# Substitutions in a nanobody against a Neisseria OST-HTH/LOTUS domain protein

The target was an OST-HTH/LOTUS domain-containing protein from Neisseria, or possibly one domain of it. Its site spanned helices, strands and loops, mixing leucines with polar and charged side chains.

Target sequence: MDSGSNHAAGTAPNSGIRKKTANELKCDTALMNLLREAIANCRDEDGWAPLSHVGKVINNQSSFDSRNYGYEKLGDLFRAIDIFETKLSENKSQLYVKNKRTK

Starting nanobody: QVQLVESGGGLAQAGGSLRLSCAASGRTSSIKVVAWFRQPPGKEREFVAAGTWSRGTTYYADSVKGRFTISRDNAKNTVYLQMNSLKPEDTAVYYCAADRSEEYWGDEEIDYWGQGTQVTVSS

Structure prediction before any mutation:
């Protein structure tokens, strides 16, 4: 029983958009402004914003989709960018994000 | 695709109990978490409970700890939510949810949702 067996390398196509690197994402000024402003709209006194609220703010203001940047989920996009910190609630029902540069 | 079907909702008295069921079908081998969410009238959908497939670890919202218990029957691909000591505040549409990741289960990141079952708790 093979728990990790694969086809020969490179034979199965990837059907998604290629993941943008952290540097490519940070150079996208419009994206960075969108993400920072969404955090600022939802953050608490310590700078932490629940991802659920950040996502709603972004979707309410734009046609944003993290998959256009190669990330299946918004949380994965935030975790890919070192400008942002993330943490999980105790019951893992919330991912929180913070802009490191705003304190 | 994965399909989730809830059942067991209905009317209960305060202090009473209900058991919800969620039957999963389709390509269920990719599921790593099953969770329950609820949407109270006029409010945003909120987390209730989750169970991981690999270890069976369970997590609960603070508002339901000690009253609700998530469990599963692996042979039937069915997850249960036992709801005891019901309160009027538990009135909501309850949704079964499933995800292909065990990292976290925020509402915005869930892969599969059921249609919901109404639970009404009268005082």
């Amino acid at each position: 029983m093979d728990s990790g067996s694969n086809h020969a390398a490179g034979t199965a196509p990837n059907s998604g958009i290629r993941k943008k690197t952290a540097n490519e994402l940070k150079c996208d000024t419009a994206l960075m402004n969108l993400l920072r402003e969404a955090i600022a709209n939802c953050r608490d006194e310590d700078g932490w914003a629940p991802l659920s609220h950040v996502g709603k703010v972004i979707n309410n203001q734009s046609s944003f989709d993290s998959r256009n940047y190669g990330y299946e989920k918004l949380g994965d996009l935030f975790r890919a960018i070192d400008i942002f910190e993330t943490k999980l609630s105790e019951n893992k029902s919330q991912l929180y994000v913070k802009n490191k540069r705003t304190k | 695709q994965v399909q989730l079907v809830e059942s067991g909702g209905g009317l209960a008295q305060a202090g009473g109990s209900l058991r919800l069921s969620c039957a999963a079908s389709g390509r269920t081998s990719s599921i790593k978490v099953v969770a329950w969410f609820r949407q109270p009238p006029g409010k945003e959908r909120e987390f209730v409970a989750a169970g991981t497939w690999s270890r069976g670890t369970t997590y609960y919202a603070d508002s339901v700890k000690g009253r609700f218990t998530i469990s599963r029957d692996n042979a039937k691909n069915t997850v249960y939510l036992q709801m005891n000591s019901l309160k009027p505040e538990d009135t909501a549409v309850y949704y079964c949810a499933a995800d292909r990741s065990e990292e976290y289960w925020g509402d915005e990141e869930i892969d599969y949702w059921g249609q919901g079952t109404q639970v009404t708790v009268s005082s």

Numbering runs sequentially along each chain, without an antibody scheme. Initially, the nanobody's Phe47, Tyr59 and Trp105 lay against the target's Asn91–Ser93 loop, while its Tyr104 reached target Leu88 and Leu95. Binder Asp99 and Asp111 formed salt bridges with target Lys73.

All structures and outcomes here were computed by a model, not measured in an experiment. Each candidate was built on the best design so far and compared with it.

## Gly106 to Arg

Replacing Gly106 with Arg in CDR3 made predicted binding far weaker. The glycine had only grazed target Lys92 and Ser93, and the candidate could not be placed reliably. A long side chain may not have fitted, or the loop may have needed glycine's flexibility.

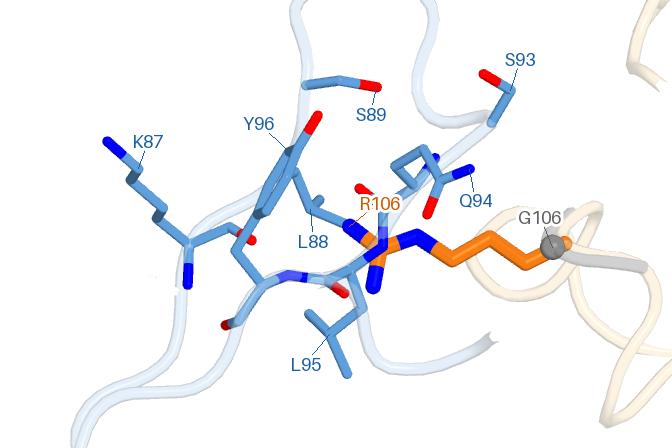
Gly106 (gray) to Arg (orange), laid onto the earlier pose near target Leu88, Ser93 and Leu95 (blue). Here and below, any dashes link polar atoms that lie close in one sampled model; a bond that most other predictions lack is treated as absent in the text.

## Glu103 to Tyr

Glu103 to Tyr, in CDR3, gave a better predicted binder and was kept. Glutamate had formed a salt bridge with target Arg79 but sat near the negative Asp76. Tyrosine rested against target Arg79 and Leu88, probably relieving repulsion while adding nonpolar contact. Elsewhere, binder Tyr104 gained contact with target Ser93, and binder Glu44 lost its salt bridge to target Lys56.

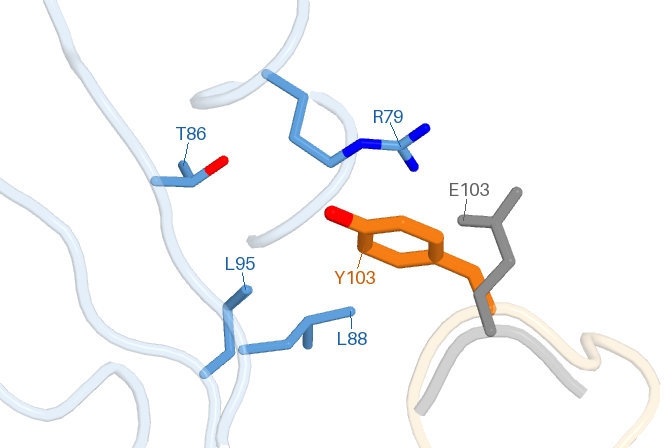
Glu103 to Tyr, with target Arg79, Leu88 and Leu95.

## Glu108 to Lys

With Glu108 changed to Lys in CDR3, the nanobody was far less likely to bind, by the model. Glutamate had lain against target Ser52, and no dependable pose emerged for lysine. Reversing the charge near target Lys56 may have introduced repulsion.

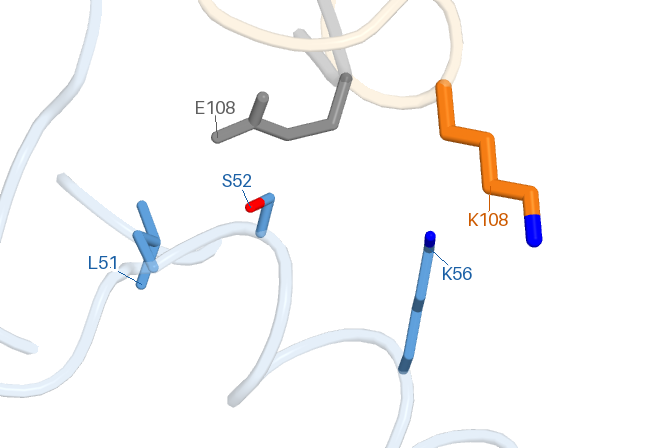
Glu108 to Lys, with target Leu51, Ser52 and Lys56.

## Asp107 to Glu and Glu108 to Ser

Together, Asp107 to Glu and Glu108 to Ser were predicted to boost binding, and both CDR3 substitutions were carried forward. Glu107 brushed target Ser93, where aspartate had made no lasting contact, while Ser108 touched target Ser52 more lightly than glutamate had. Binder Tyr104 exchanged target Ser93 and Gln94 for Lys92. These small changes did not clearly explain the gain or single out either substitution.

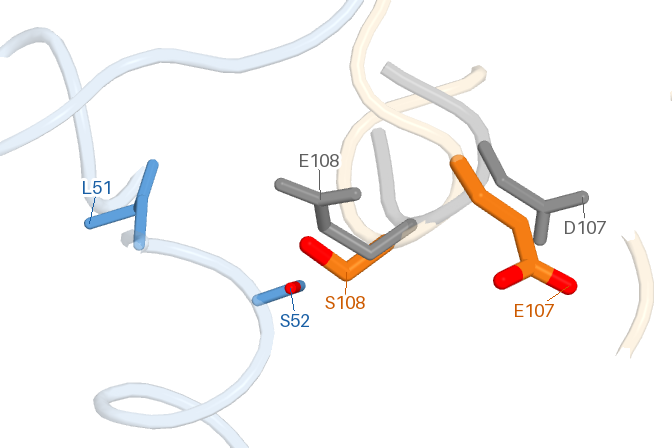
Asp107 to Glu and Glu108 to Ser, with target Leu51 and Ser52.

## Val34 to Met and Tyr103 to Glu

Combining Val34 to Met in CDR1 with Tyr103 to Glu produced a much poorer predicted binder. Neither residue at 34 engaged the target. Glu103 restored the salt bridge to target Arg79 but gave up Leu88, and binder Tyr104 lost target Leu51. Position 103 seemed the likelier cause, though this pair could not establish that.

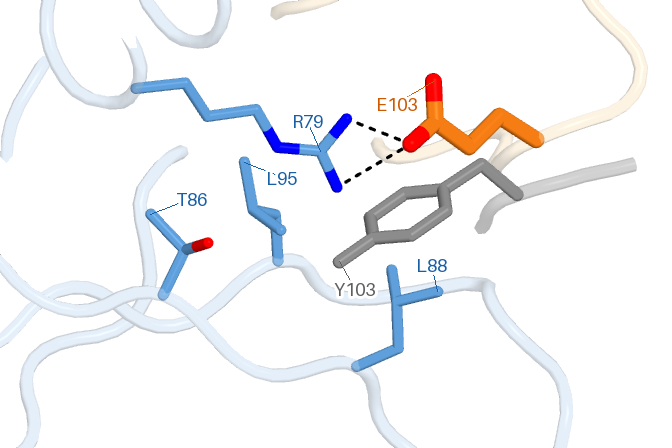
Tyr103 to Glu, with target Arg79, Thr86 and Leu88.

## Asp111 to Glu

Asp111 to Glu, in CDR3, left predicted binding about the same and was not adopted. The longer side chain kept the charge but lost the salt bridge to target Lys73, suggesting that this pairing contributed little in that design.

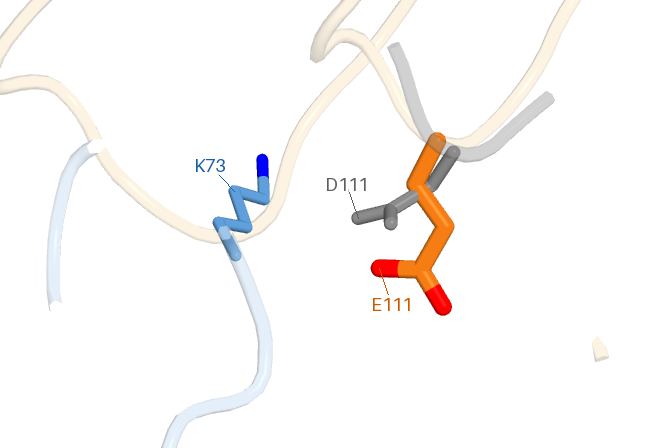
Asp111 to Glu, with target Lys73.

## Ser101 to Leu and Tyr104 to Asn

Predicted binding fell sharply with Ser101 to Leu and Tyr104 to Asn, both in CDR3. Ser101 had no stable partner, whereas Tyr104 had nestled among target Leu51, Leu88, Lys92 and Leu95. The candidate's placement was uncertain. Small, polar asparagine probably covered those leucines poorly, although Leu101 may also have contributed.

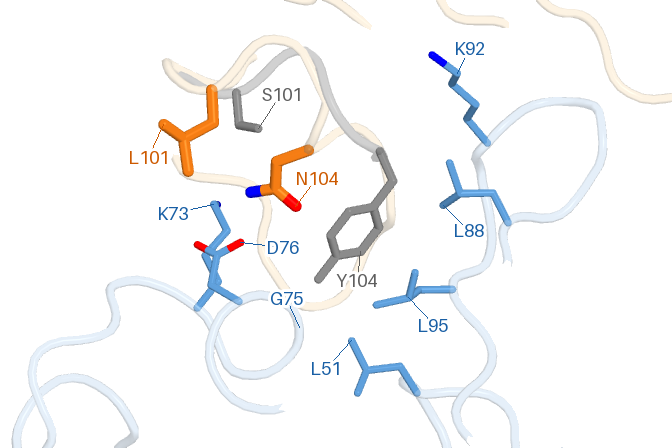
Ser101 to Leu and Tyr104 to Asn, laid onto the earlier pose near target Leu51, Leu88 and Leu95.

## Tyr104 to His

Tyr104 to His alone was also predicted to diminish binding greatly, and it yielded no trustworthy pose. Histidine kept an aromatic ring, but a smaller, more polar one. The target's leucine patch apparently needed more of the hydrophobic surface that tyrosine supplied.

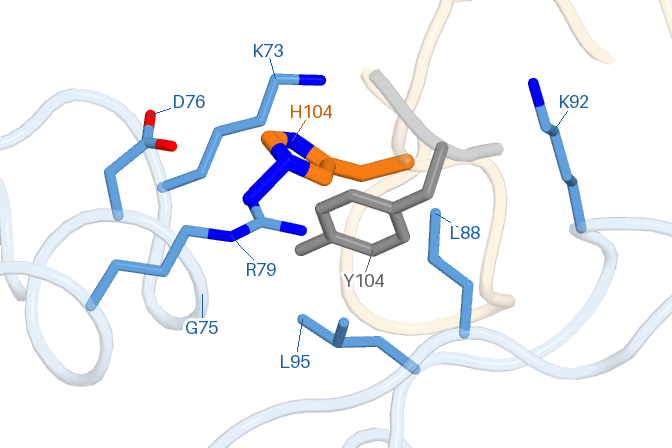
Tyr104 to His, with target Leu88, Lys92 and Leu95.

## Tyr59 to Met

Changing Tyr59 to Met in CDR2 made a far poorer predicted binder. Tyrosine had lain against target Asn91 and Lys92, while methionine met Leu88 and Lys92 in a shifted pose. Binder Glu107 gained a backbone hydrogen bond with target Ser93, but binder Phe47, Tyr103 and Tyr104 lost target Asn91, Leu88 and Leu51, respectively. The flat ring may have helped seat the wider interface.

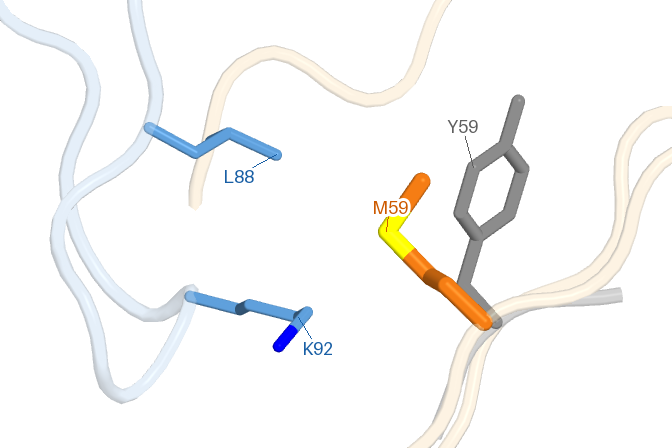
Tyr59 to Met near target Leu88 and Lys92, with the old binder laid onto the new pose.

## Tyr59 to Glu

Tyr59 to Glu left the nanobody much less likely to bind, by the model. Although glutamate could in principle pair with target Lys92, no convincing complex formed. As with methionine, losing the ring against the target loop was a plausible cause.

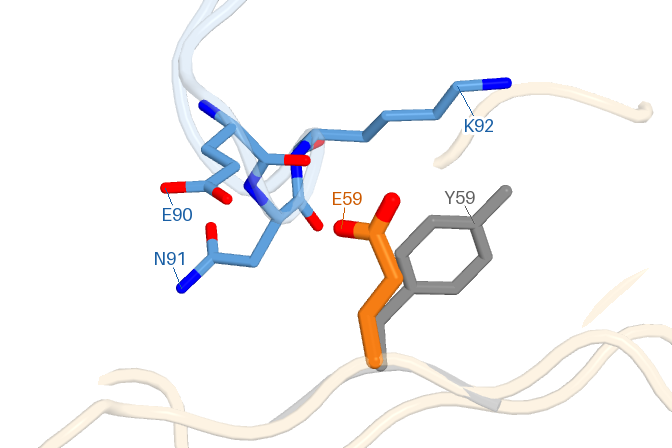
Tyr59 to Glu, laid onto the earlier pose near target Glu90, Asn91 and Lys92.

## Tyr103 to Glu

On its own, Tyr103 to Glu made predicted binding far weaker. It removed the ring that had covered target Arg79 and Leu88, and the pose became unreliable. This substitution was therefore enough for a large loss without Met34, consistent with an acid being poorly suited near target Asp76.

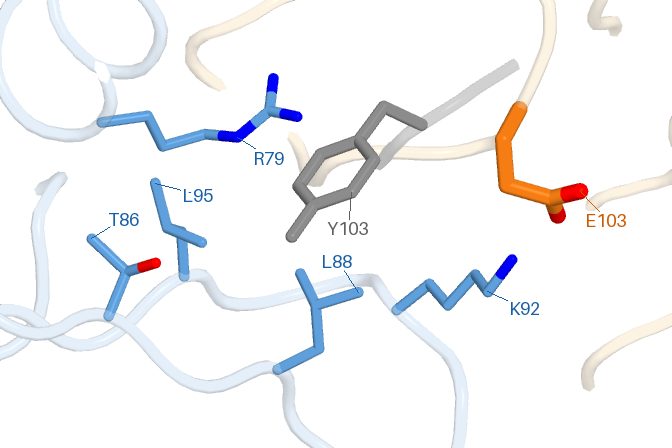
Tyr103 to Glu, laid onto the earlier pose near target Arg79 and Leu88.

## Trp105 to Gln

Trp105 to Gln, in CDR3, strengthened predicted binding and was retained. Tryptophan had lain along target Asn91 to Ser93, hydrogen bonding to that loop's backbone. In a shifted pose, glutamine contacted target Gly75 and Leu95 and hydrogen bonded to Asp76 and the Gly75 backbone. Its slim amide probably suited this polar stretch of helix.

Binder Phe47 moved from target Asn91 and Ser93 to Lys92, binder Tyr59 moved from target Asn91 to Leu88, and binder Arg100 reached target Glu72. The benefit may have come from this whole rearrangement.

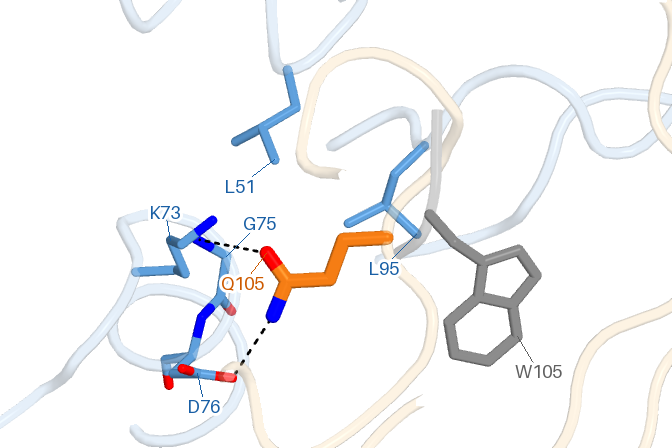
Trp105 to Gln near target Gly75, Asp76 and Leu95, with the old binder laid onto the new pose.

## Ser29 to Phe

Predicted binding was essentially unchanged by Ser29 to Phe in CDR1, which was not kept. Neither side chain held a consistent contact with the target, so the added ring apparently had nothing to rest against.

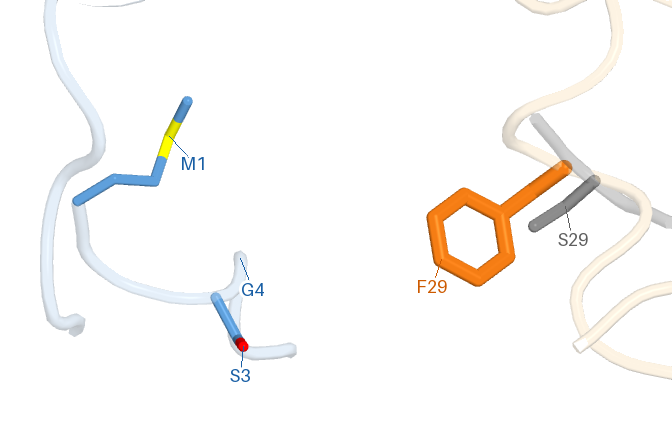
Ser29 to Phe, with target Met1, Ser3 and Gly4.

## Asp99 to Gly

Asp99 to Gly, in CDR3, made the nanobody more likely to bind, by the model, and was carried forward. Aspartate's salt bridge to target Lys73 disappeared, and glycine made no lasting contact. However, binder Gln105 gained packing against target Arg79 and hydrogen bonds to Arg79 and the Asp76 backbone, while binder Tyr103 released target Gly75 and Leu95. Glycine may have freed the loop to seat Gln105 better.

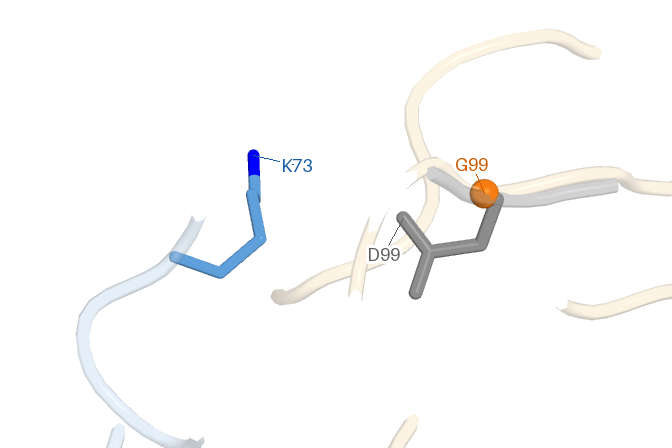
Asp99 to Gly, with target Lys73.

## Ser101 to Asp and Tyr103 to Leu

Ser101 to Asp with Tyr103 to Leu was predicted to diminish binding severely. Ser101 by then rested against target Lys73 and Tyr103 against target Arg79, but the candidate had no reliable placement. Leucine may have matched arginine's flat face less well than a ring, or the added charge may have disturbed CDR3. The two effects were not separated.

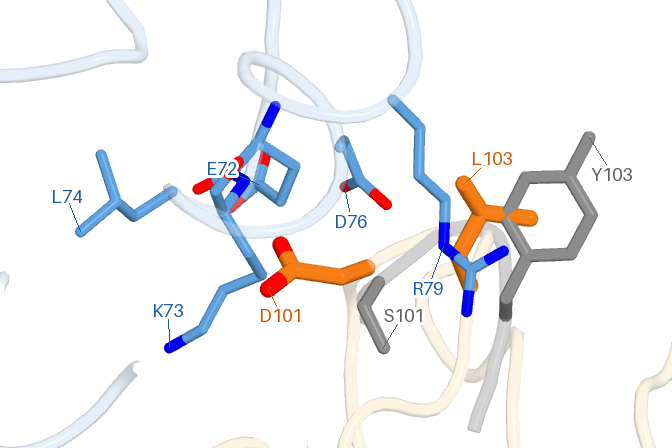
Ser101 to Asp and Tyr103 to Leu, laid onto the earlier pose near target Lys73, Asp76 and Arg79.

## Val34 to Met

Val34 to Met alone made little difference to predicted binding and was left out. Neither residue engaged the target, although binder Gln105 lost its hydrogen bond to the backbone of target Asp76. Methionine seemed tolerated at this position.

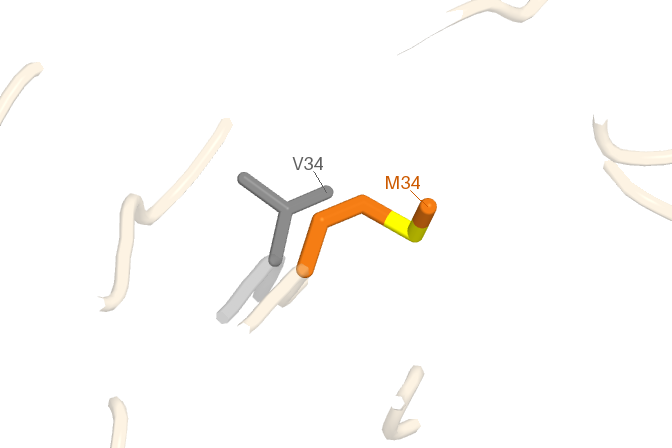
Val34 to Met, with no target residue near enough to draw.

## Val34 to Met and Thr52 to Ile

Pairing Val34 to Met with Thr52 to Ile in CDR2 gave a poorer predicted binder. Neither position held a target contact before or after, so the contacts did not explain the loss. Since Met34 alone had been neutral, Ile52 or the combination was probably responsible.

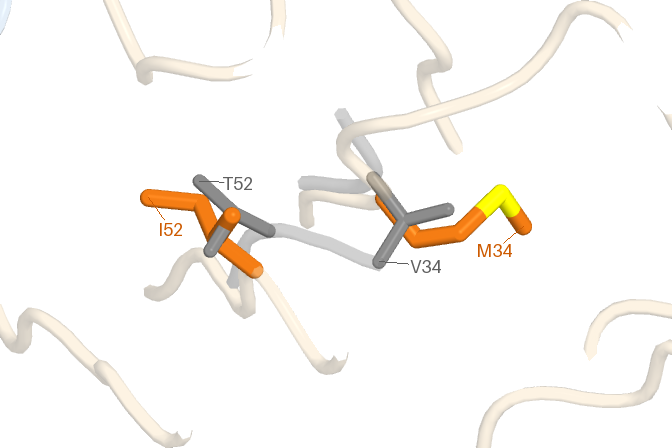
Val34 to Met and Thr52 to Ile, with no target residue near enough to draw.

## The final design and what the target favored

The best design overall carried Asp99 to Gly, Glu103 to Tyr, Trp105 to Gln, Asp107 to Glu and Glu108 to Ser, all in CDR3. It was a far better predicted binder than the start, with a confidently modelled interface.

Final nanobody: QVQLVESGGGLAQAGGSLRLSCAASGRTSSIKVVAWFRQPPGKEREFVAAGTWSRGTTYYADSVKGRFTISRDNAKNTVYLQMNSLKPEDTAVYYCAAGRSEYYQGESEIDYWGQGTQVTVSS

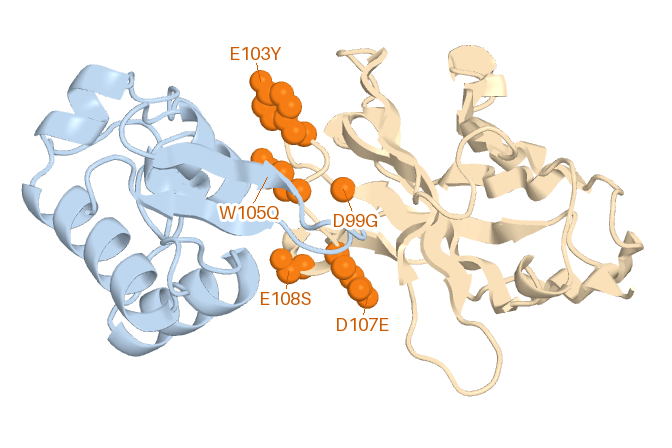
The final complex, with the target pale blue, the binder pale orange and the substituted side chains as orange spheres.

The predictions favored tyrosines at binder positions 59 and 104 against target Leu88, and at 103 against target Arg79. They preferred glutamine at 105, hydrogen bonding to target Asp76 and Arg79, along with glycine at 99 and 106 and the pairing of Glu107 with Ser108.

Around this core, binder Phe47 lay against target Lys92 and Ser93, and binder Glu109 against target Leu51 and Lys73. Binder Asp62, Arg100 and Glu102 formed salt bridges with target Lys92, Glu72 and Lys19, respectively. None of these binder positions was varied, so their importance remained untested.

The predictions argued against replacing the tyrosines with the smaller or non-aromatic residues tried, against Arg at 106 or Lys at 108, and against Ile52 combined with Met34. Overall, they favored aromatic packing and a well-placed amide over preserving every salt bridge.